# Minibinder mutants against bacterial ribosomal protein uL22

## Starting design and how it sits

The target was the large ribosomal subunit protein uL22 from Bacteria, which binds ribosomal RNA in the large subunit. The binder was a 65-residue minibinder. Everything below, structures and binding effects alike, was computed; nothing was measured at the bench.

Target sequence: MAETVARAYAFKVPGSAQKARLLADLVRGTRALQAITMLNVMPQTAARLVSKVIRSAVANAENNMRLNGADLLVKTIMIDEGPSRRGRRYGARGRMKPIKHRSSHITVELAEAER

Starting design: PLEEKYPNMKITKELVPFDDDGDGLVEVAAISPESKEPPEGVSEEEWKEYIEQAFEEFYEEVKSQ

Here is the predicted structure of the unmutated complex.
């Protein structure tokens, strides 16, 4: 596997890590620009966020390392569980029940594609 | 600050709207070396280790927030 040329993160993304991992599985190992295009047409807000994370890493690789964005792959995309906050709301019988406001962290690494 | 510890790395940060479940902004941060080639007097192996160490410390700083 080629070396990582750029990393990007999204911090404290609202929602469960499970939903974000489904998106991660779709794009892992694909061309970064193709992943961006695919995610941008999906209805989920998380998909657009992942697309922006990939775009930020691509922009860094292009601007700093002077790489061609078309030659970049999503080498790694990982979803870590972030901090949770406890909350309460009324349940079915009018009793308060605990809820969690879950968050996650998204990590994207790009590498150059071999040609 | 991490930028002072790793002056040969470029870090960018932005706030991105996220309105699936709420009104919040999500911080997106990216990091890359400032060039593919090592600085003068630095071997390719030393440059690679520098980059990897910076990536790891950036990740740990982010995760601890």
């Amino acid at each position: 596997m080629a070396e990582t040329v750029a990393r990007a993160y999204a911090f404290k993304v609202p929602g469960s890590a499970q939903k974000a991992r489904l998106l991660a599985d779709l794009v892992r190992g694909t061309r970064a620009l193709q992943a961006i295009t695919m995610l941008n047409v999906m209805p989920q807000t998380a998909a657009r966020l992942v697309s922006k994370v990939i775009r930020s890493a691509v922009a860094n690789a292009e601007n700093n390392m002077r790489l061609n964005g078309a030659d970049l792959l999503v080498k790694t995309i990982m979803i870590d569980e972030g901090p949770s906050r406890r909350g309460r709301r009324y349940g079915a019988r009018g009793r308060m029940k605990p809820i969690k406001h879950r968050s996650s962290h998204i990590t994207v690494e790009l590498a150059e594609a071999e040609r | 600050p991490l930028e002072e510890k790793y002056p040969n790395m470029k870090i960018t940060k932005e706030l991105v709207p996220f309105d699936d479940d709420g009104d919040g902004l999500v911080e997106v941060a990216a990091i890359s070396p400032e060039s593919k080639e090592p600085p003068e007097g630095v071997s390719e192996e030393e440059w690679k280790e520098y980059i990897e160490q910076a990536f790891e410390e950036f990740y740990e700083e982010v995760k601890s927030q």

In its modelled pose, the binder extended a target β-sheet. Backbone hydrogen bonds joined binder Glu27, Ala29 and Ile31 to target Phe11, Tyr9 and Arg7. Between these, binder Val26, Val28, Ala30 and Ser32 met a surface that included target Val13, Leu49, Val53, Ser56 and Asn60. Binder Phe18, in a loop, sat among target Val13, Pro14, Thr45, Ala46 and Leu49.

The binder's helix lay along the target strand, with Phe55, Phe58, Tyr59 and Val62 near target Thr4, Arg7, Tyr9 and Phe11. Two salt bridges lay further out, from binder Lys36 to target Glu112 and from binder Lys48 to target Glu3. This design was the first reference.

## E27D and Y59R

This mutant combined E27D, in the pairing strand, with Y59R, on the helix. Predicted binding was essentially unchanged, and the reference stayed. Asp27 kept the backbone pairing and side-chain contact with target Phe11. At 59, Tyr had rested on target Tyr9 and hydrogen-bonded to target Asp80; Arg instead reached target Met78 and formed a salt bridge with Asp80. The positive charge probably compensated for the lost aromatic contact.

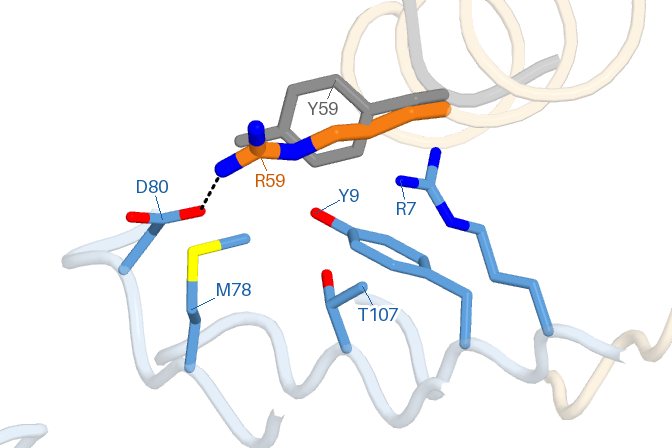
Close-up of Y59R, with the old side chain in gray, the new one in orange and target residues including Tyr9, Met78 and Asp80 in blue. Dashes in these pictures mark polar contacts in a single prediction; a bond that most other predictions lack is treated as absent in the text.

## M9F and E34P

M9F, on the first strand, was paired with E34P, in the loop after the second. The mutant was predicted to bind about as well as the reference, which was kept. Met9 had no steady target contact, and Phe9 only grazed target Asn64, as did residue 34 before and after. Nearby, binder Lys10 gained a backbone hydrogen bond to target Asn60, while binder Tyr59 lost its bond to target Asp80. Both mutations lay at the edge of the interface, which probably explains their small effect.

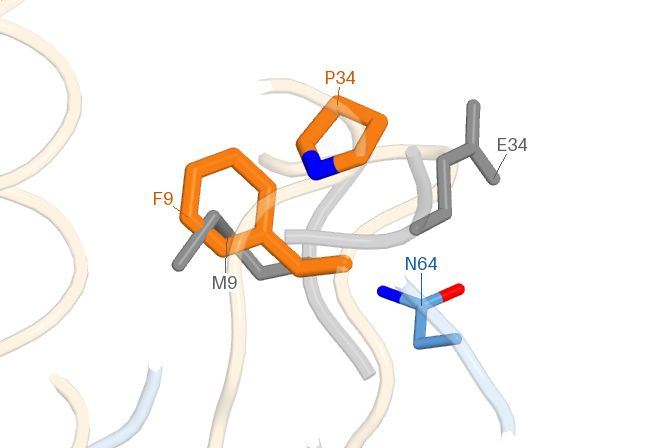
Close-up of M9F and E34P near target Asn64.

## A30Y and S32M

Here two side chains on the second strand grew: A30Y and S32M. Predicted binding was greatly reduced, and the reference was retained. Ala30 had fitted against target Ala8 and Ser56, while Ser32 had touched target Ala6 and hydrogen-bonded to target Asn64. The mutant had no reliable modelled pose, so its new contacts could not be read. Crowding by the larger side chains is a plausible cause, though the two mutations were not separated.

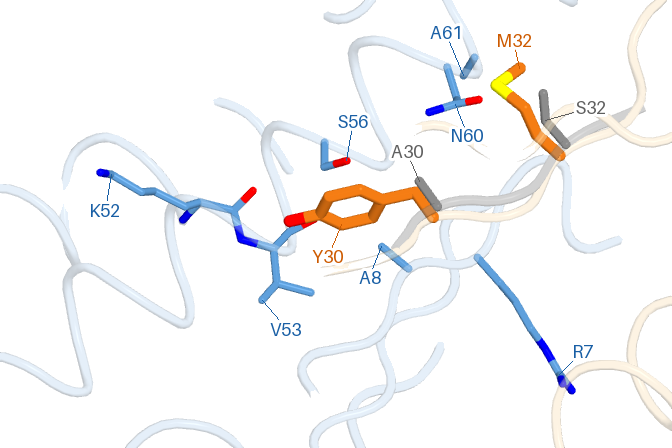
Close-up of A30Y and S32M laid onto the earlier design's pose, with target residues including Ala8, Ser56 and Asn60.

## D20S and K36Q

Two charged loop residues became neutral in this mutant, through D20S and K36Q. It was predicted to bind far more weakly, so the reference did not change. Asp20 had only brushed target Thr45, but Lys36 had lain against target Met65 and formed a salt bridge with target Glu112. Gln carries no charge and could not replace that salt bridge. This alone hardly accounts for so large a drop, and with no dependable pose the contacts did not settle the matter.

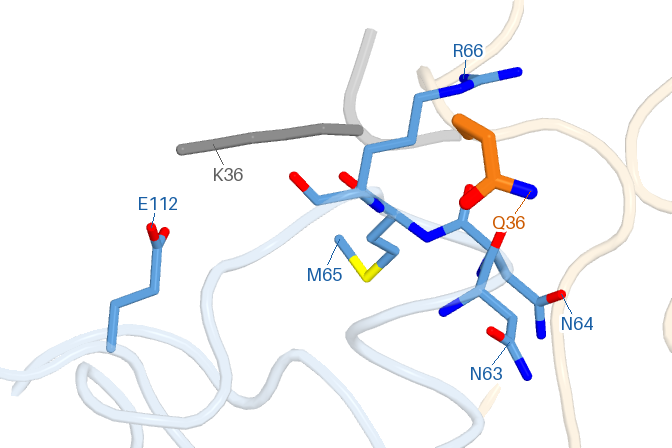
Close-up of K36Q laid onto the earlier design's pose, with target residues including Met65 and Glu112.

## E27L and V28D

E27L and V28D changed neighbouring residues in the pairing strand. Predicted affinity decreased sharply, and the reference stayed in place. Glu27 had paired with target Phe11 through its backbone, and Val28 had rested against target Val53. No trustworthy pose emerged for the mutant. Asp28 would have put a negative charge where a nonpolar side chain had met Val53, a likely penalty, but the share due to E27L is unknown.

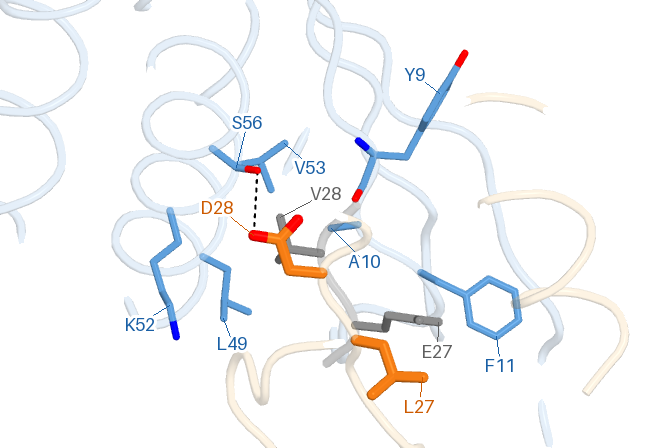
Close-up of E27L and V28D, with target residues including Phe11, Leu49 and Val53.

## F55W and V62L

Both mutations in this mutant were on the helix: F55W and V62L. Predicted binding was improved, and the mutant became the new reference. Phe55 had touched target Thr4 and Arg7; Trp55 also reached target Val5 and Ala6, and its backbone hydrogen bond moved from Arg7 to Tyr9. Leu62 stayed against target Phe11, as Val62 had. The larger aromatic surface of Trp may have helped, but the pair was tested together and neither mutation can claim the gain.

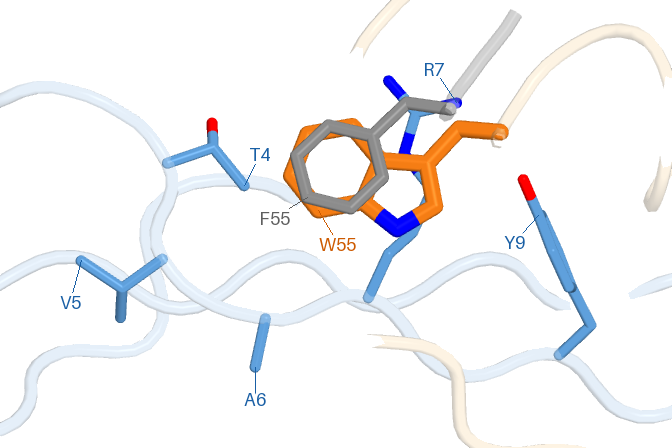
Close-up of F55W, with target Thr4, Val5, Ala6, Arg7 and Tyr9.

## F18Y and K36T

F18Y altered the loop aromatic, and K36T shortened a charged side chain. The mutant was predicted to bind worse than the reference, which was therefore kept. Tyr18 touched the same five target residues as Phe18: Val13, Pro14, Thr45, Ala46 and Leu49. Thr36 still met target Met65 but lost the salt bridge with target Glu112. That missing charge pair probably contributed, although a cost from the added hydroxyl of Tyr18 cannot be excluded.

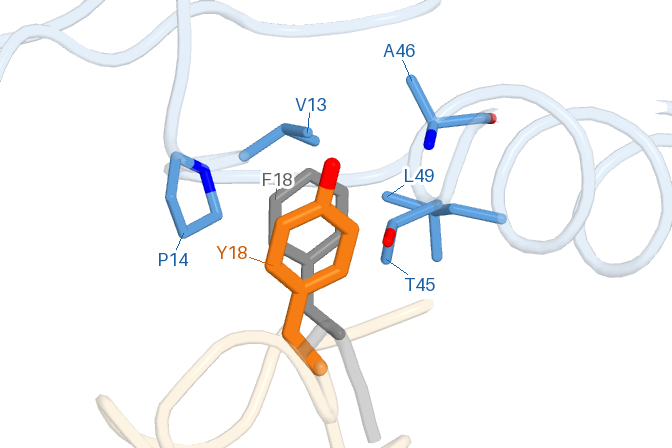
Close-up of F18Y, with target Val13, Pro14, Thr45, Ala46 and Leu49.

## E14P and F18A

In this mutant, E14P fell on the first strand and F18A in the loop. Predicted affinity decreased, and the reference was not replaced. Residue 14 only skimmed target Ser56 in either form. Ala18 kept target Pro14 but lost Val13, Thr45, Ala46 and Leu49, probably because its side chain was too small to reach them. Binder Val26 also lost target Leu49, and the backbone bond from binder Glu27 to target Phe11 disappeared, despite new contacts from binder Ser32 to target Asn60 and Met65.

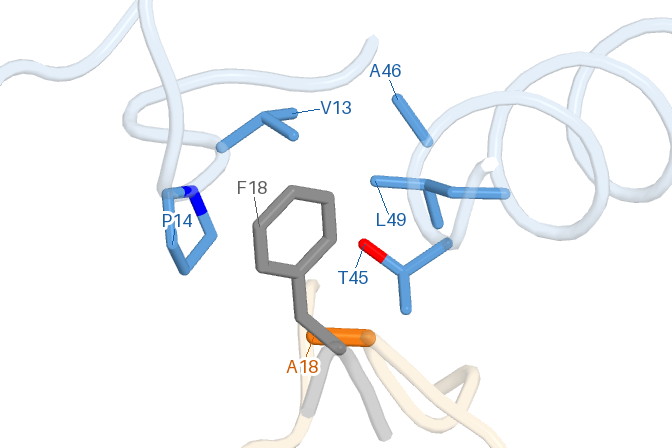
Close-up of F18A, with target Val13, Pro14, Thr45, Ala46 and Leu49.

## A29V and W55F

A29V enlarged a residue in the pairing strand, while W55F restored the starting design's residue on the helix. Predicted binding was unchanged overall, so the reference remained. Val29 kept its backbone pairing with target Tyr9. Phe55 lost target Val5 but held on to Thr4, Ala6 and Arg7, along with the backbone bond to Tyr9. The retained aromatic contact probably limited any loss, though an offsetting effect of A29V is possible.

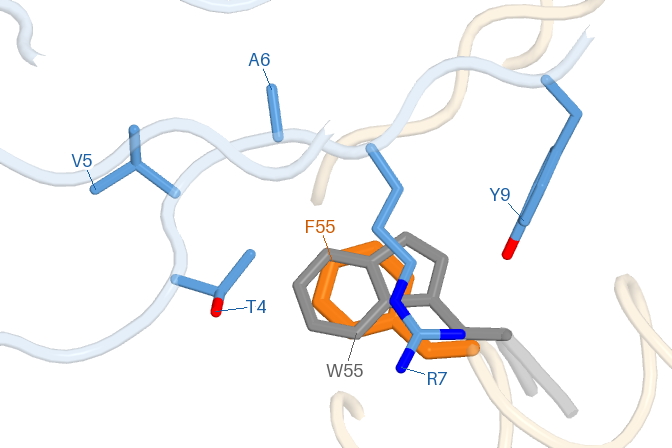
Close-up of W55F, with target Thr4, Val5, Ala6, Arg7 and Tyr9.

## G24E and A30V

G24E, in the loop between the binder strands, was combined with A30V on the second strand. The mutant was predicted to bind more tightly and became the new reference. Gly24 had made no steady contact, whereas Glu24 lay against target Pro14. Ala30 had touched target Ser56 and Asn60; Val30 met those two plus Ala8 and Ala57, a gain that suits its modestly larger nonpolar side chain. Elsewhere, binder Glu52 formed a salt bridge with target Arg7. The contributions were not isolated.

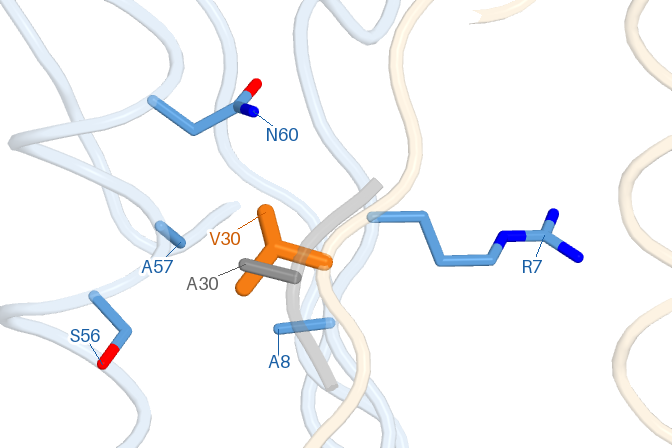
Close-up of A30V, with target Arg7, Ala8, Ser56, Ala57 and Asn60.

## V26D and S32Y

The second strand changed at two positions here, V26D and S32Y. Predicted binding was greatly reduced, leaving the reference as it was. Val26 had been in contact with target Ala10, Val13 and Leu49, and Ser32 had touched target Ala6 and hydrogen-bonded to target Asn60. The mutant's pose could not be modelled with confidence. A charged Asp among those nonpolar target residues was probably unfavorable, while the effect of Tyr32 remained unresolved.

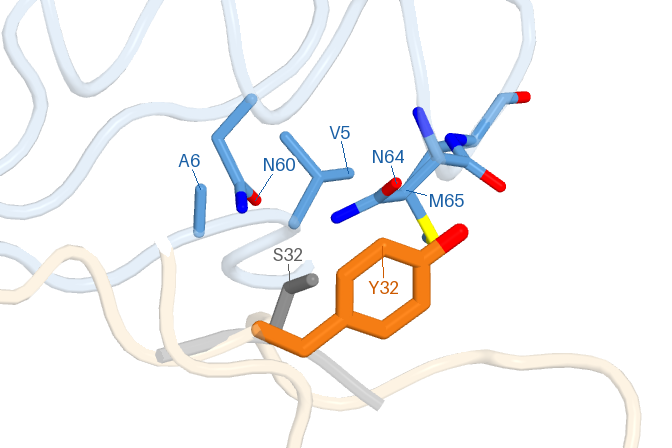
Close-up of S32Y laid onto the earlier design's pose, with target residues including Ala6, Asn60 and Asn64.

## E27Y and P33I

E27Y and P33I changed the start and end of the pairing strand. This mutant was predicted to bind much worse, and the reference was held. Tyr27 had no steady target contact, so the backbone bond and side-chain contact that Glu27 had made with target Phe11 were both gone. Ile33 gave up target Met65 and paired through its backbone with target Arg7. The weaker prediction probably reflects this disturbed strand pairing, but the contacts do not show which mutation caused it.

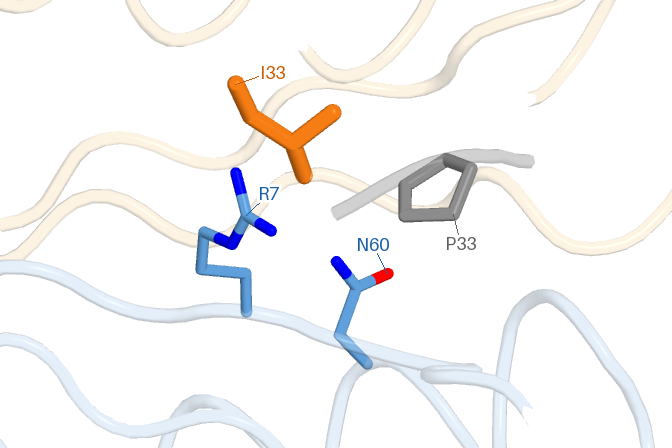
Close-up of P33I with the old binder laid onto the new pose, showing target Arg7 and Asn60.

## A29F and V30I

A29F and V30I enlarged two adjacent strand residues. Predicted affinity decreased sharply, and the reference was kept. The binder settled in a different pose: Phe29 paired with target Phe11 instead of Tyr9, and Ile30 met target Lys52 and Val53 instead of Ala8, Ser56, Ala57 and Asn60. The extra bulk may have been too much for the original arrangement, although the individual effects are unknown.

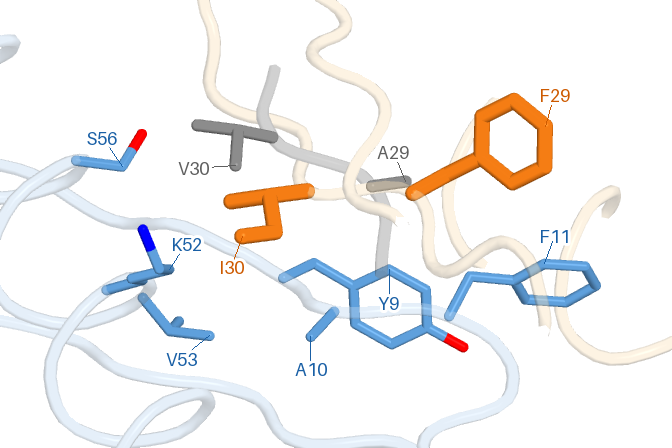
Close-up of A29F and V30I with the old binder laid onto the new pose, showing target residues including Tyr9, Phe11 and Val53.

## Y59L and L62F

On the helix, Y59L removed an aromatic side chain and L62F added one. Predicted binding was greatly reduced, so the reference stood. Tyr59 had touched target Tyr9 and Phe11 and hydrogen-bonded to target Asp80; Leu59 kept only Tyr9, having no polar group to bond with Asp80. Phe62 met both Tyr9 and Phe11, and binder Lys63 formed a salt bridge with Asp80. Binder Glu52, however, lost its salt bridge with target Arg7. These mixed changes do not fully explain the size of the drop.

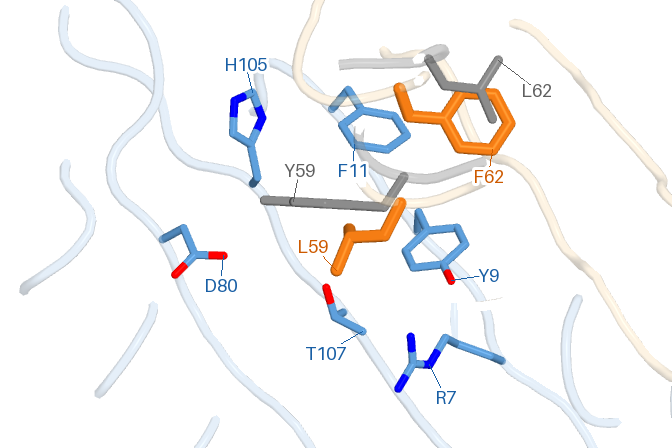
Close-up of Y59L and L62F, with target residues including Tyr9, Phe11 and Asp80.

## F18H and Y59V

F18H changed the loop aromatic and Y59V the helix aromatic. The mutant was predicted to bind far more weakly, and the reference was retained. In a different pose, His18 touched target His101 and none of the five residues Phe18 had met. Val59 kept target Tyr9 but lost Phe11 and the bond to Asp80. His is more polar than Phe, which probably suited the original nonpolar surroundings less well, but the two mutations were not separated.

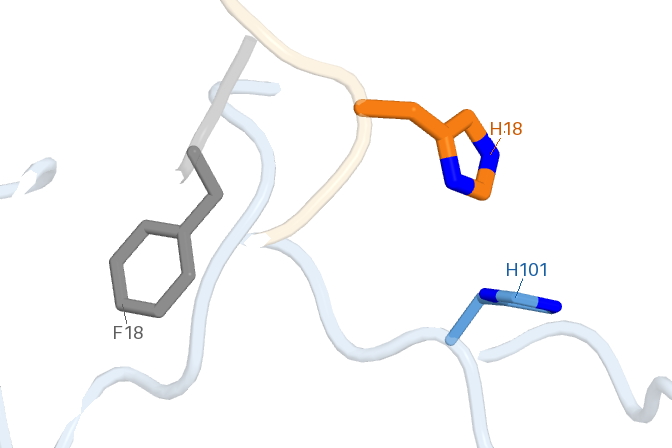
Close-up of F18H with the old binder laid onto the new pose, showing target His101.

## P33V and Y59V

Y59V appeared again, this time with P33V at the end of the second strand. Predicted binding was again greatly reduced, and the reference did not move. Val33 lost target Met65 and made backbone hydrogen bonds to target Asn60 and Asn64 in an altered pose. Val59 touched target Tyr9 but not Phe11 or Asp80. Its smaller, nonpolar side chain probably replaced Tyr poorly, though P33V may have contributed to the shift.

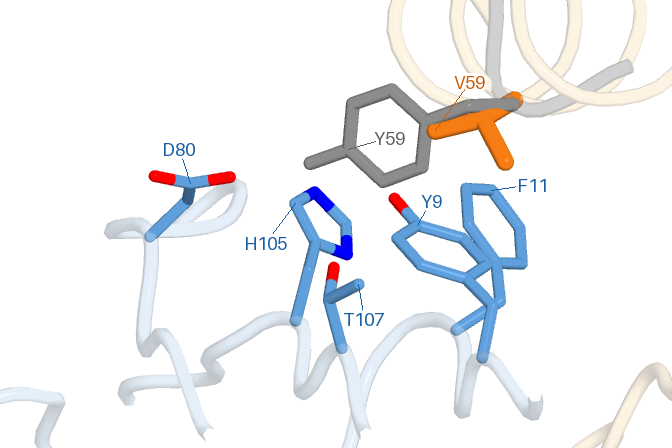
Close-up of Y59V, with target residues including Tyr9, Phe11 and Asp80.

## E14Y and I51V

E14Y, on the first strand, came with I51V, on the helix. Predicted binding was improved, and the mutant became the new reference. Glu14 had hydrogen-bonded to target Ser56; Tyr14 lay against the same residue instead. Residue 51 had no steady target contact in either form, and binder Val26 lost target Ala10. The broader aromatic surface of Tyr14 may have helped, but the contacts do not isolate it from I51V.

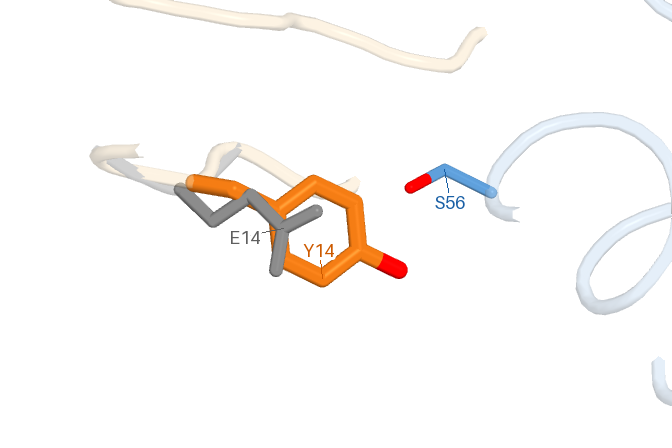
Close-up of E14Y, with target Ser56.

## The resulting design

The last reference was the best design overall. It carried E14Y, G24E, A30V, I51V, F55W and V62L, and was predicted to bind far more tightly than the starting design. Its modelled interface was confident, but whether it really binds is unknown.

Final design: PLEEKYPNMKITKYLVPFDDDGDELVEVAVISPESKEPPEGVSEEEWKEYVEQAWEEFYEELKSQ

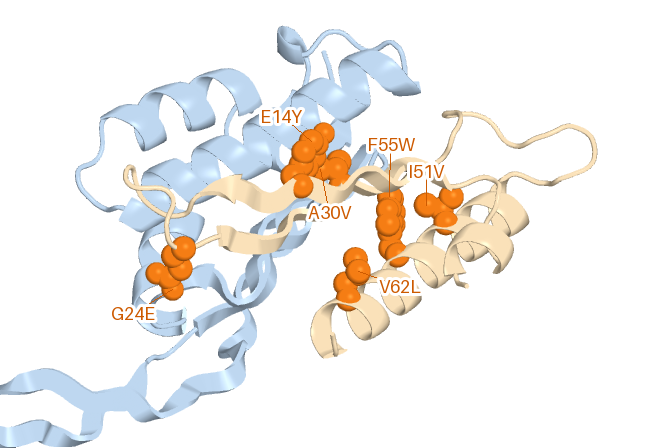
The whole final complex, with the target in pale blue, the binder in pale orange and the side chains that differ from the start as orange spheres.

## What this target wants from a binder

The predictions favor a binder strand that pairs with target Arg7, Tyr9 and Phe11 through binder positions 31, 29 and 27. Asp was tolerated at 27 and Val at 29, while the mutants with Leu or Tyr at 27, or Phe at 29, fared much worse. Between them, positions 26 and 28 favor nonpolar side chains such as Val, since both mutants that placed Asp there were predicted to bind far more weakly. Position 30 favors something compact: Val was in an improved mutant, while Tyr and Ile were in poor ones. Small, polar Ser remains the safest choice at 32, and Pro at 33.

In the loops, Phe18 is favored against target Val13, Pro14, Thr45, Ala46 and Leu49; mutants with Tyr, Ala or His there were all worse. Lys36 is best kept for its salt bridge with target Glu112, as both mutants lacking it lost predicted affinity.

On the helix, position 55 favors an aromatic side chain, but Trp showed no clear advantage over Phe when the exchange was reversed alongside A29V. Tyr or Arg suits position 59, where each can reach target Asp80; Leu and Val accompanied large losses. That bond cannot be decisive alone, because one mutant lost it without penalty. Leu62 fits beside target Phe11.

Tyr14 and Glu24 also belonged to improved mutants, but their separate value is untested. Every mutant here carried two mutations, so these preferences remain provisional. What the predictions most consistently disfavor is acidic charge at the nonpolar strand positions, large side chains where the strand sits close, and the loss of Phe18.